The target is a DNA-binding protein from Burkholderiales.

Target sequence: MTDDLARELNEQFVQQFGPILSSAELVKALGYSSMAAYRQAITRDTVPVPLFQIRNRRGRFALARDVAIWLSEQRRSATMGGSARSTNDAK

Starting nanobody binder, numbered sequentially rather than by an antibody scheme: EVQLVESGGGLVQAGGSLRLSCAASGSISSAVIVGWYRQAPGKQRVVVASIINGVLTLYSNSVKGRFTISRDNAKNTVYLQMNSLKPEDTAVYYCWLFFVGRGDYWGQGTQVTVSS

Backbone model:
């Protein structure tokens, strides 16, 4: 399920923006309130996905796949490797 | 606990339009991802549209330009406007909310049938 979500999000990102996301997409996809907030996170090394530079291009970039994986993992950050959603109805 | 109820499905001729609604029993403003999935007969459930962090909309290639996802946080409702419908859009459509640390919630689905 998580692998399916990450793959599906990556496909949507790639079709809409390509396999590499620029700062404009990253601010929105990672949930920063502003470009300034994102730049501060870069300086503090708190951006949750790997960033890289591309020769002759300004700014930092990330792979769409890495952002998709990170987004899909936000559901699981509070669960200890939980199984299928159907098991949650036992409470 | 958030419950989701989809509505607006039905039978429509190819080229037609439908607007799906998903009413949530609680606030949707903190959902990290709001989305619509669909499942055609004999196929896996797949995402067709999503809103990430309330600002970034994404679409699958098969619906891009024809479907529009939106949300109304004041009404705790998610919408999917479906235009230029094709027989291959026939499926059960599910709305889906994803919250950090809490997991996800699914509706029971609404059937959309597009006749040629």
């Amino acid at each position: 399920m998580t692998d399916d979500l990450a793959r599906e999000l990556n496909e949507q990102f790639v079709q809409q923006f390509g396999p590499i996301l620029s700062s404009a997409e990253l601010v929105k996809a990672l949930g920063y309130s502003s470009m300034a907030a994102y730049r501060q996170a870069i300086t503090r090394d708190t951006v949750p996905v790997p960033l890289f530079q591309i020769r002759n291009r300004r700014g930092r970039f990330a792979l769409a796949r890495d952002v998709a994986i990170w987004l899909s993992e936000q559901r699981r950050s509070a669960t200890m490797g939980g199984s299928a959603r159907s098991t949650n109805d036992a409470k | 606990e958030v419950q989701l109820v989809e509505s607006g499905g039905g039978l429509v001729q190819a080229g037609g339009s439908l607007r799906l609604s998903c009413a949530a029993s609680g606030s949707i403003s903190s959902a990290v991802i709001v989305g619509w999935y669909r499942q055609a007969p004999g196929k896996q459930r797949v995402v067709v549209a999503s809103i990430i962090n309330g600002v970034l909309t994404l679409y699958s290639n098969s619906v891009k330009g024809r479907f529009t996802i939106s949300r109304d946080n004041a009404k705790n409702t998610v919408y999917l406007q479906m235009n230029s419908l094709k027989p291959e859009d026939t499926a059960v459509y599910y709305c889906w909310l994803f919250f950090v640390g809490r997991g996800d919630y699914w509706g029971q689905g609404t059937q959309v049938t597009v006749s040629s």

All structures and binding changes here are computed predictions, not measurements.

## Mutant 1: I52G

Problem: Tell me if I52G compromises binding.

Solution: Yes, predicted binding is compromised, and the starting design stays. The binder's I52, in CDR2, rests against the target's F13 and L71. Glycine has no side chain to cover these hydrophobic residues, which may be why the mutant cannot be placed reliably on the target.

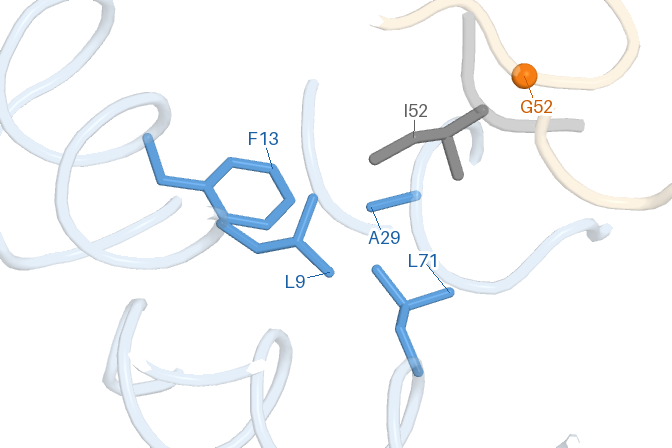
I52G laid onto the earlier pose, with the old side chain gray, the new residue orange and target residues L9, F13, A29 and L71 blue. Only one of the repeated predictions is pictured each time, with dashes for its possible hydrogen bonds; the text goes by what most predictions agree on, which may be fewer bonds.

## Mutant 2: L56K and W96L

Problem: What happens to binding when the binder carries L56K and W96L?

Solution: It probably deteriorates, so neither is kept. The binder's L56, in CDR2, lies against target F13, F17, K28 and A29, while W96, in CDR3, touches target L5. The mutant's pose is uncertain. Lysine would bring a positive charge to a largely nonpolar patch beside target K28, and leucine offers less surface than tryptophan. Either could be responsible.

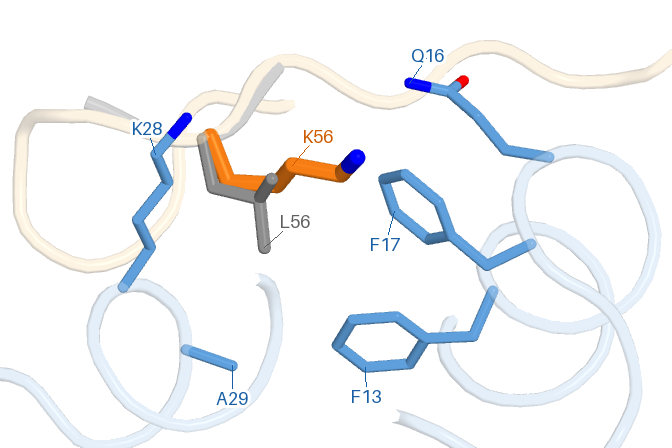
L56K overlaid on the earlier pose, near target F13, F17, K28 and A29.

## Mutant 3: L58Y and V100Q

Problem: Is the L58Y and V100Q mutant predicted to strengthen or weaken binding?

Solution: It is predicted to strengthen it greatly and becomes the best design so far. In CDR2, L58 touches target Q12, F13 and Q16. Tyrosine gives up F13 but packs against and hydrogen-bonds to target Q15, which also gains a bond to the backbone of binder Y59. In CDR3, V100 only grazes target Q74 and S77, whereas glutamine rests against Q74 and hydrogen-bonds to it. Both mutations offer polar partners to target glutamines, though their shares of the gain cannot be separated.

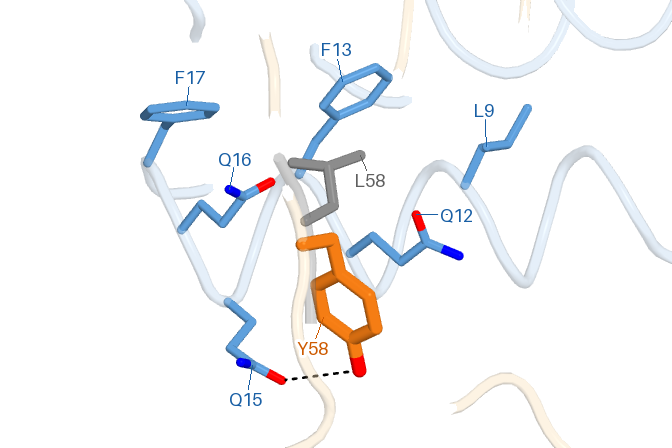
L58Y with target Q12, F13, Q15 and Q16.

## Mutant 4: L56I and Y59Q

Problem: Judge the L56I and Y59Q mutant: does binding drop?

Solution: Yes, it is predicted to drop, and the pair is discarded. Isoleucine keeps the leucine's contacts and adds target Q16. At CDR2 position 59, however, glutamine loses the backbone hydrogen bond to target Q15. Binder Y58 also loses its bond to Q15, framework Y37 its packing against target E8, and I52 its contact with target L71. The cost seems to come from a loosening spread across the interface.

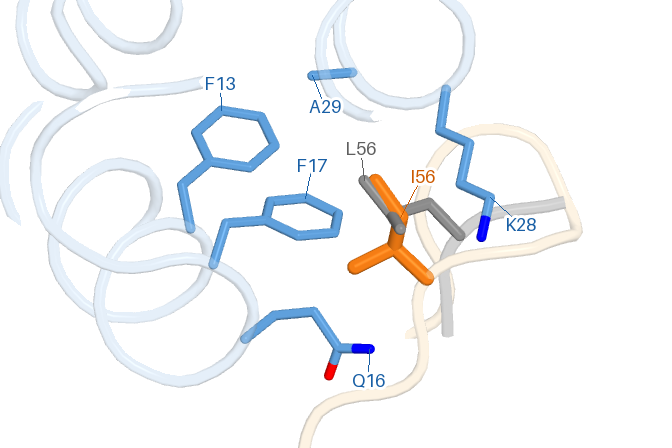
L56I with target F13, Q16, F17, K28 and A29.

## Mutant 5: N53Y and Y58R

Problem: Should I expect N53Y and Y58R to leave binding intact, or change it?

Solution: Expect a large change for the worse, so neither is adopted. The binder's N53, in CDR2, hydrogen-bonds to the backbone of target K28 and A29 and sits against G31. A bulky tyrosine is unlikely to reproduce that fit, and arginine at 58 removes the ring lying along target Q12, Q15 and Q16. With no dependable pose, both explanations remain guesses.

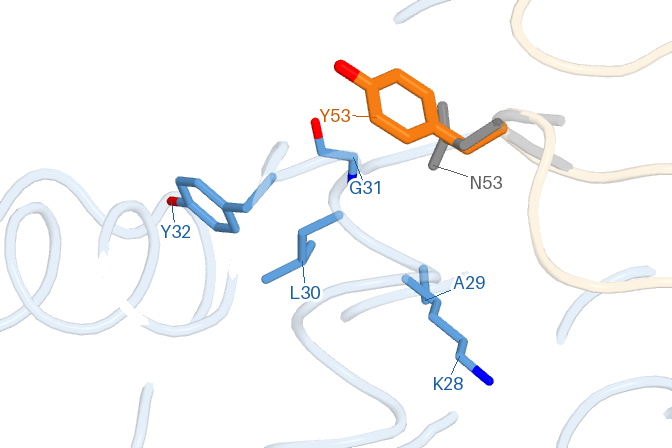
N53Y overlaid on the earlier pose, beside target K28, A29 and G31.

## Mutant 6: I33F and G101Y

Problem: If we make I33F and G101Y, do we lose affinity?

Solution: Yes, predicted affinity falls sharply, and both are dropped. The binder's I33, in CDR1, touches target L9, and G101, in CDR3, pairs backbone to backbone with target Q74. The mutant has no trustworthy placement. Aromatic rings may crowd either site, and replacing glycine may restrict the loop shape needed for pairing.

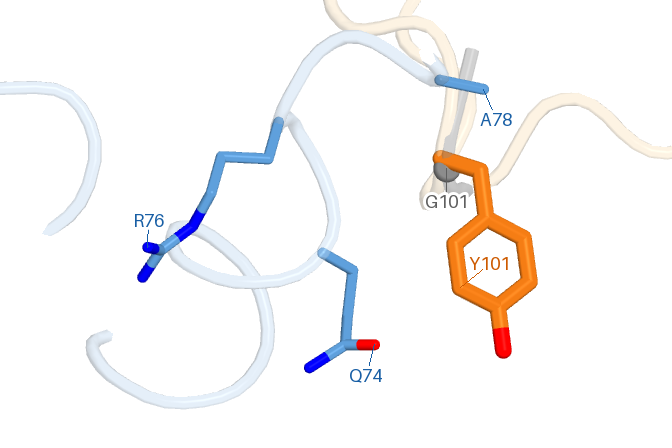
G101Y overlaid on the earlier pose, near target Q74, R76 and A78.

## Mutant 7: I52T and Y58F

Problem: Tell me if I52T and Y58F compromise binding.

Solution: Yes, severely in the prediction, and neither is kept. Threonine is smaller and more polar than the isoleucine facing target F13 and L71, while phenylalanine lacks the hydroxyl available to bond with target Q15. The pose is unresolved. The result agrees with I52G in suggesting a need for hydrophobic bulk at 52, but Y58F may contribute too.

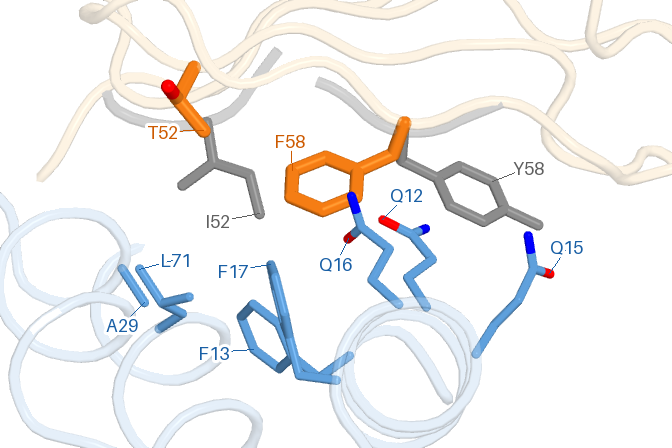
Y58F and I52T overlaid on the earlier pose, with target Q12, F13, Q15, Q16 and L71.

## Mutant 8: L56W and F98N

Problem: What happens to binding when the binder carries L56W and F98N?

Solution: It probably deteriorates badly, so the best design so far stands. Tryptophan may be too large for the leucine's site among target F13, F17, K28 and A29. Asparagine removes the CDR3 ring that lies against target Q74 and R75. No reliable pose emerges to show which matters more.

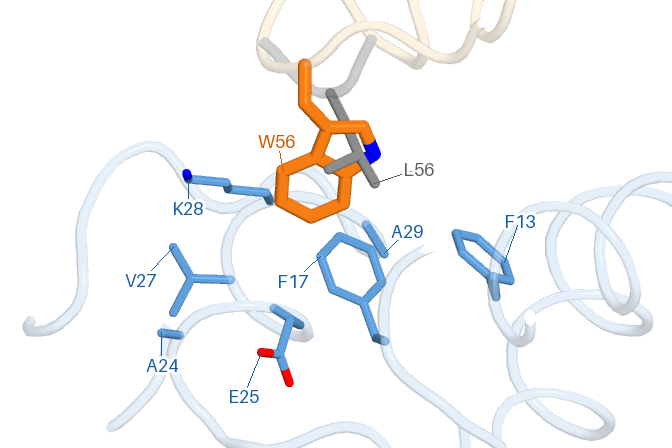
L56W overlaid on the earlier pose, among target F13, F17, K28 and A29.

## Mutant 9: S50R and F98Y

Problem: Is the S50R and F98Y mutant predicted to strengthen or weaken binding?

Solution: It is predicted to strengthen it, and both mutations carry forward. In CDR2, arginine keeps the serine's hydrogen bond to target Q12 and reaches farther, packing against L9 and forming a salt bridge with E8. Tyrosine at 98 extends the ring's contacts from target Q74 and R75 to L5, L71 and S72, and hydrogen-bonds to the backbone of L71, S72, Q74 and R75.

The pose shifts, and the backbones of binder G101 and R102 now bond to that of target R75. Binder Y37 loses packing against target E8, and Y58 and Y59 lose contacts with target Q15. The new polar interactions apparently outweigh these losses.

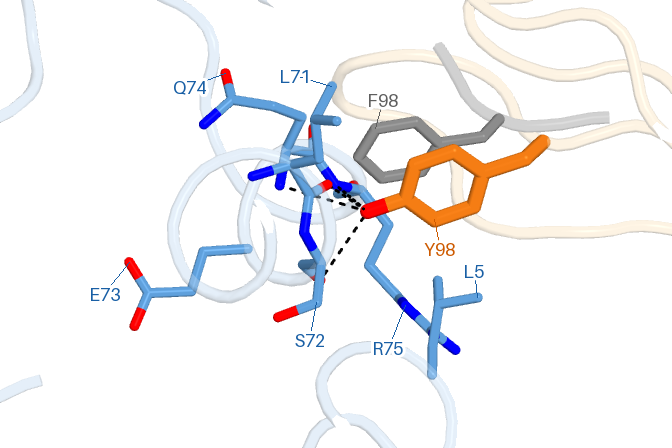
F98Y with target L5, L71, S72, Q74 and R75.

## Mutant 10: L56I

Problem: Judge the L56I mutant: does binding drop?

Solution: No, predicted binding climbs, and this becomes the best design so far. Isoleucine touches target F17, K28 and A29, just as leucine does in the shifted pose. Elsewhere, binder Q100 gains contact with target W70, while I52 loses target L71, framework N61 its bond to target Q15, and Y98 its bond to target Q74. These contacts do not explain the gain. The setback in mutant 4 may therefore reflect Y59Q or the earlier pose.

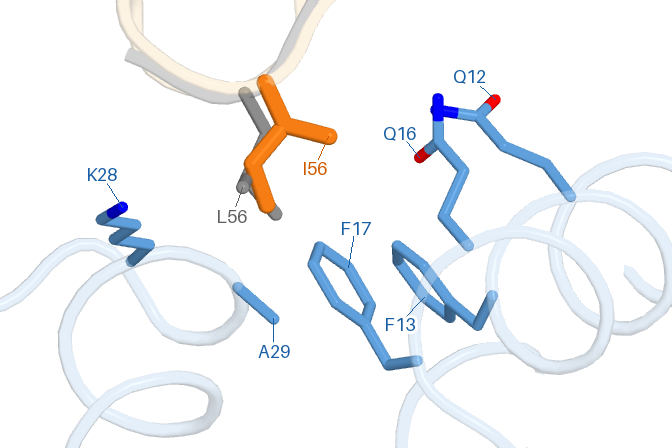
L56I with target F13, F17, K28 and A29.

## Mutant 11: V32L and G103P

Problem: Should I expect V32L and G103P to leave binding intact, or change it?

Solution: Expect a change for the better, and both are retained. In CDR1, V32 scarcely reaches target L71, while the longer leucine packs against Q74. CDR3 position 103 stays peripheral, trading a glancing contact with target R75 for one with R76. Binder Y98 regains its bond to the target's Q74 backbone, and Q100 leaves target W70. Added packing or a loop stiffened by proline could account for the gain.

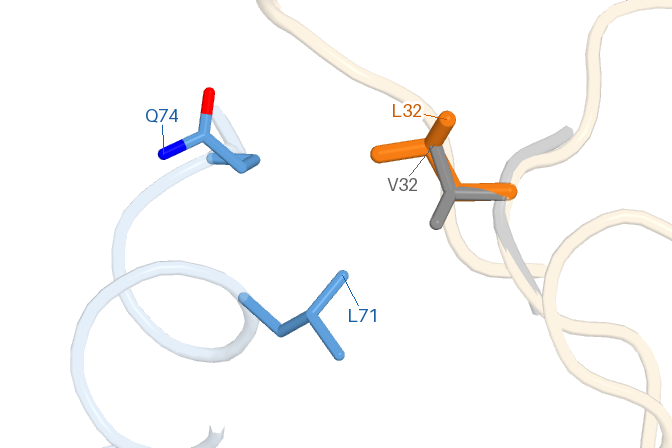
V32L with target L71 and Q74.

## Mutant 12: N53S and Y98F

Problem: If we make N53S and Y98F, do we lose affinity?

Solution: Yes, predicted affinity falls steeply, and neither is kept. The shorter serine still bonds to the backbone of target A29 but loses K28 and G31. Phenylalanine keeps most of the tyrosine's packing, apart from target L71, yet makes none of its hydrogen bonds. Both mutations remove bonds to the target's backbone, a likely source of the loss.

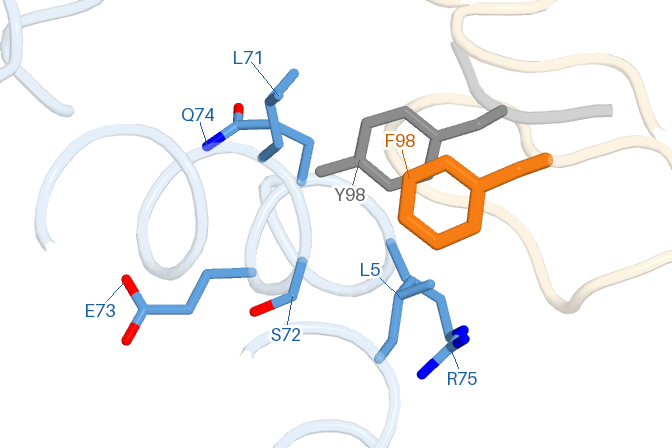
Y98F with target L5, L71, S72, Q74 and R75.

## Mutant 13: N53Q

Problem: Tell me if N53Q compromises binding.

Solution: Yes, it is predicted to do so heavily, and asparagine stays. Glutamine carries the same amide on a side chain one carbon longer, yet the mutant has no credible pose. Bonding to the backbone of target K28 and A29 beside G31 seems to require precise reach, consistent with the mutants carrying tyrosine or serine here.

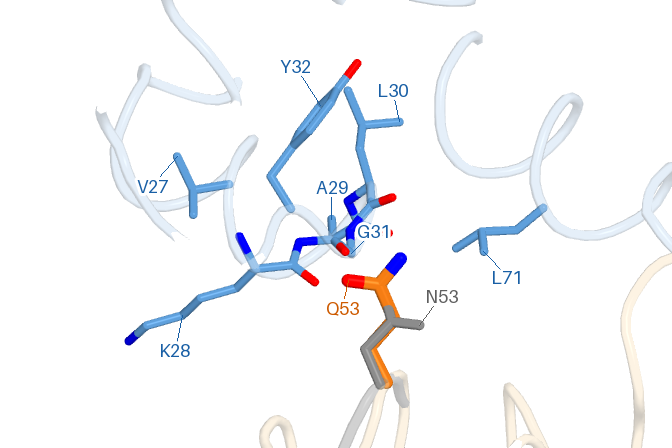
N53Q overlaid on the earlier pose, beside target K28, A29 and G31.

## Mutant 14: Y58S and Y98R

Problem: What happens to binding when the binder carries Y58S and Y98R?

Solution: It probably becomes much weaker, so both tyrosines remain. Binder Y58 now packs only against target Q12, which serine may be too short to cover. Arginine at 98 replaces the ring and hydroxyl fitted to target L5, L71, S72, Q74 and R75, and could be repelled by R75. The uncertain pose leaves the cause open.

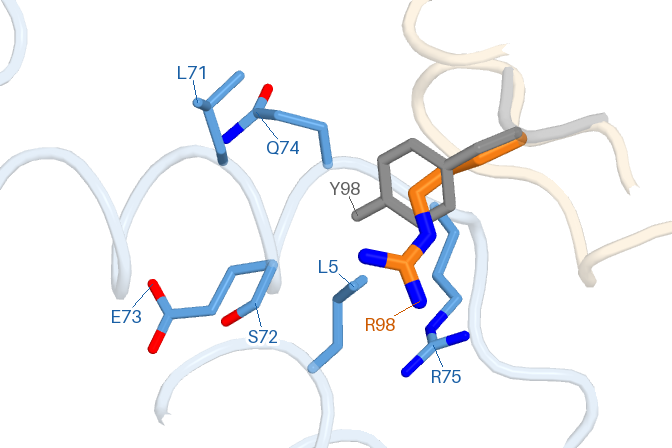
Y98R overlaid on the earlier pose, with target L5, L71, S72, Q74 and R75.

## Mutant 15: G101D and D104Y

Problem: Is the G101D and D104Y mutant predicted to strengthen or weaken binding?

Solution: It is predicted to weaken it greatly and is set aside. Tyrosine cannot form the salt bridge that D104, in CDR3, makes with target R75. Aspartate at 101 may disturb the backbone pairing with target Q74, as tyrosine may have done earlier. The mutant cannot be docked with confidence, so neither effect is confirmed.

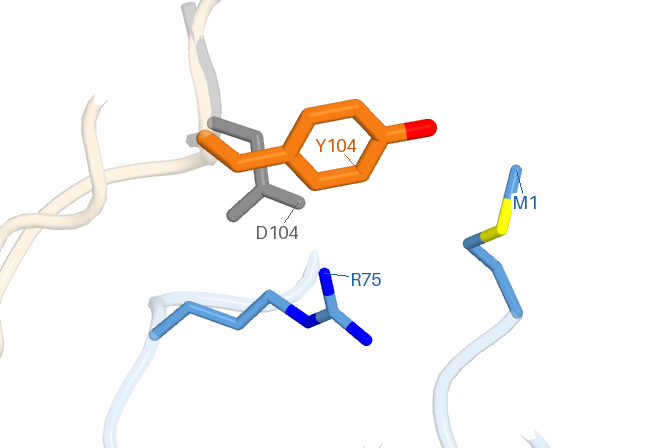
D104Y overlaid on the earlier pose, near target M1 and R75.

## Mutant 16: Q100S

Problem: Judge the Q100S mutant: does binding drop?

Solution: No, predicted binding holds about steady, and glutamine stays. Serine gives up the hydrogen bond and packing with target Q74, only brushing it and S77. Those contacts appear dispensable in this design, perhaps because binder L32, Y98 and G101 also engage that glutamine.

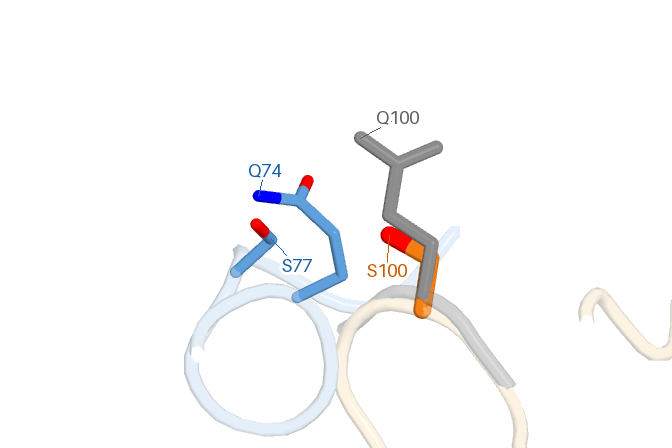
Q100S with target Q74 and S77.

## Mutant 17: L32F and T57N

Problem: Should I expect L32F and T57N to leave binding intact, or change it?

Solution: Expect it to worsen markedly, so neither is adopted. Phenylalanine may overfill the leucine's place against target Q74. Binder T57, in CDR2, bonds to target Q16 through its backbone, so asparagine could keep that bond in principle but may alter the local shape. Without a reliable pose, neither can be singled out.

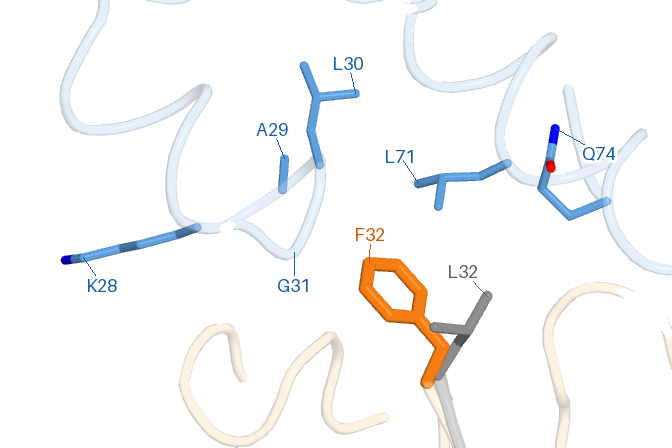
L32F overlaid on the earlier pose, near target A29, L30, L71 and Q74.

## What the target wants

The best design overall is mutant 11, carrying V32L, S50R, L56I, L58Y, F98Y, V100Q and G103P. It is predicted to bind far better than the start, with a confidently modelled interface.

Final sequence: EVQLVESGGGLVQAGGSLRLSCAASGSISSALIVGWYRQAPGKQRVVVARIINGVITYYSNSVKGRFTISRDNAKNTVYLQMNSLKPEDTAVYYCWLYFQGRPDYWGQGTQVTVSS

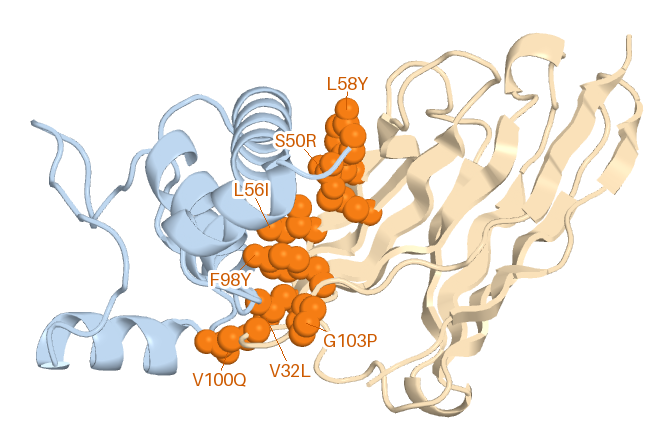
The whole final complex, with the target pale blue, the binder pale orange and side chains that differ from the start as orange spheres.

In CDR2, the predictions favor medium-sized hydrophobic side chains: I52 against target F13, and I56 against target F17, K28 and A29. They favor asparagine at 53 for the target's backbone at K28 and A29. They also favor arginine at 50, reaching target E8 and Q12, and tyrosine at 58, against Q12.

In CDR3, they favor tyrosine at 98, which both packs and bonds to the target's backbone between L71 and R75, along with glycine at 101 for backbone pairing and an acidic residue at 104 opposite target R75. Binder L32, I33 and W96 add packing against target Q74, L9 and L5, respectively. Position 100 accepts either glutamine or serine.

The predictions argue against removing the side chain at 52 or lengthening the one at 53. Less certainly, since these mutations come in pairs, they argue against aromatic rings at 32, 33, 56 or 101, positive charge at 56 or 98, and losing the hydroxyl at 98 or the charge at 104.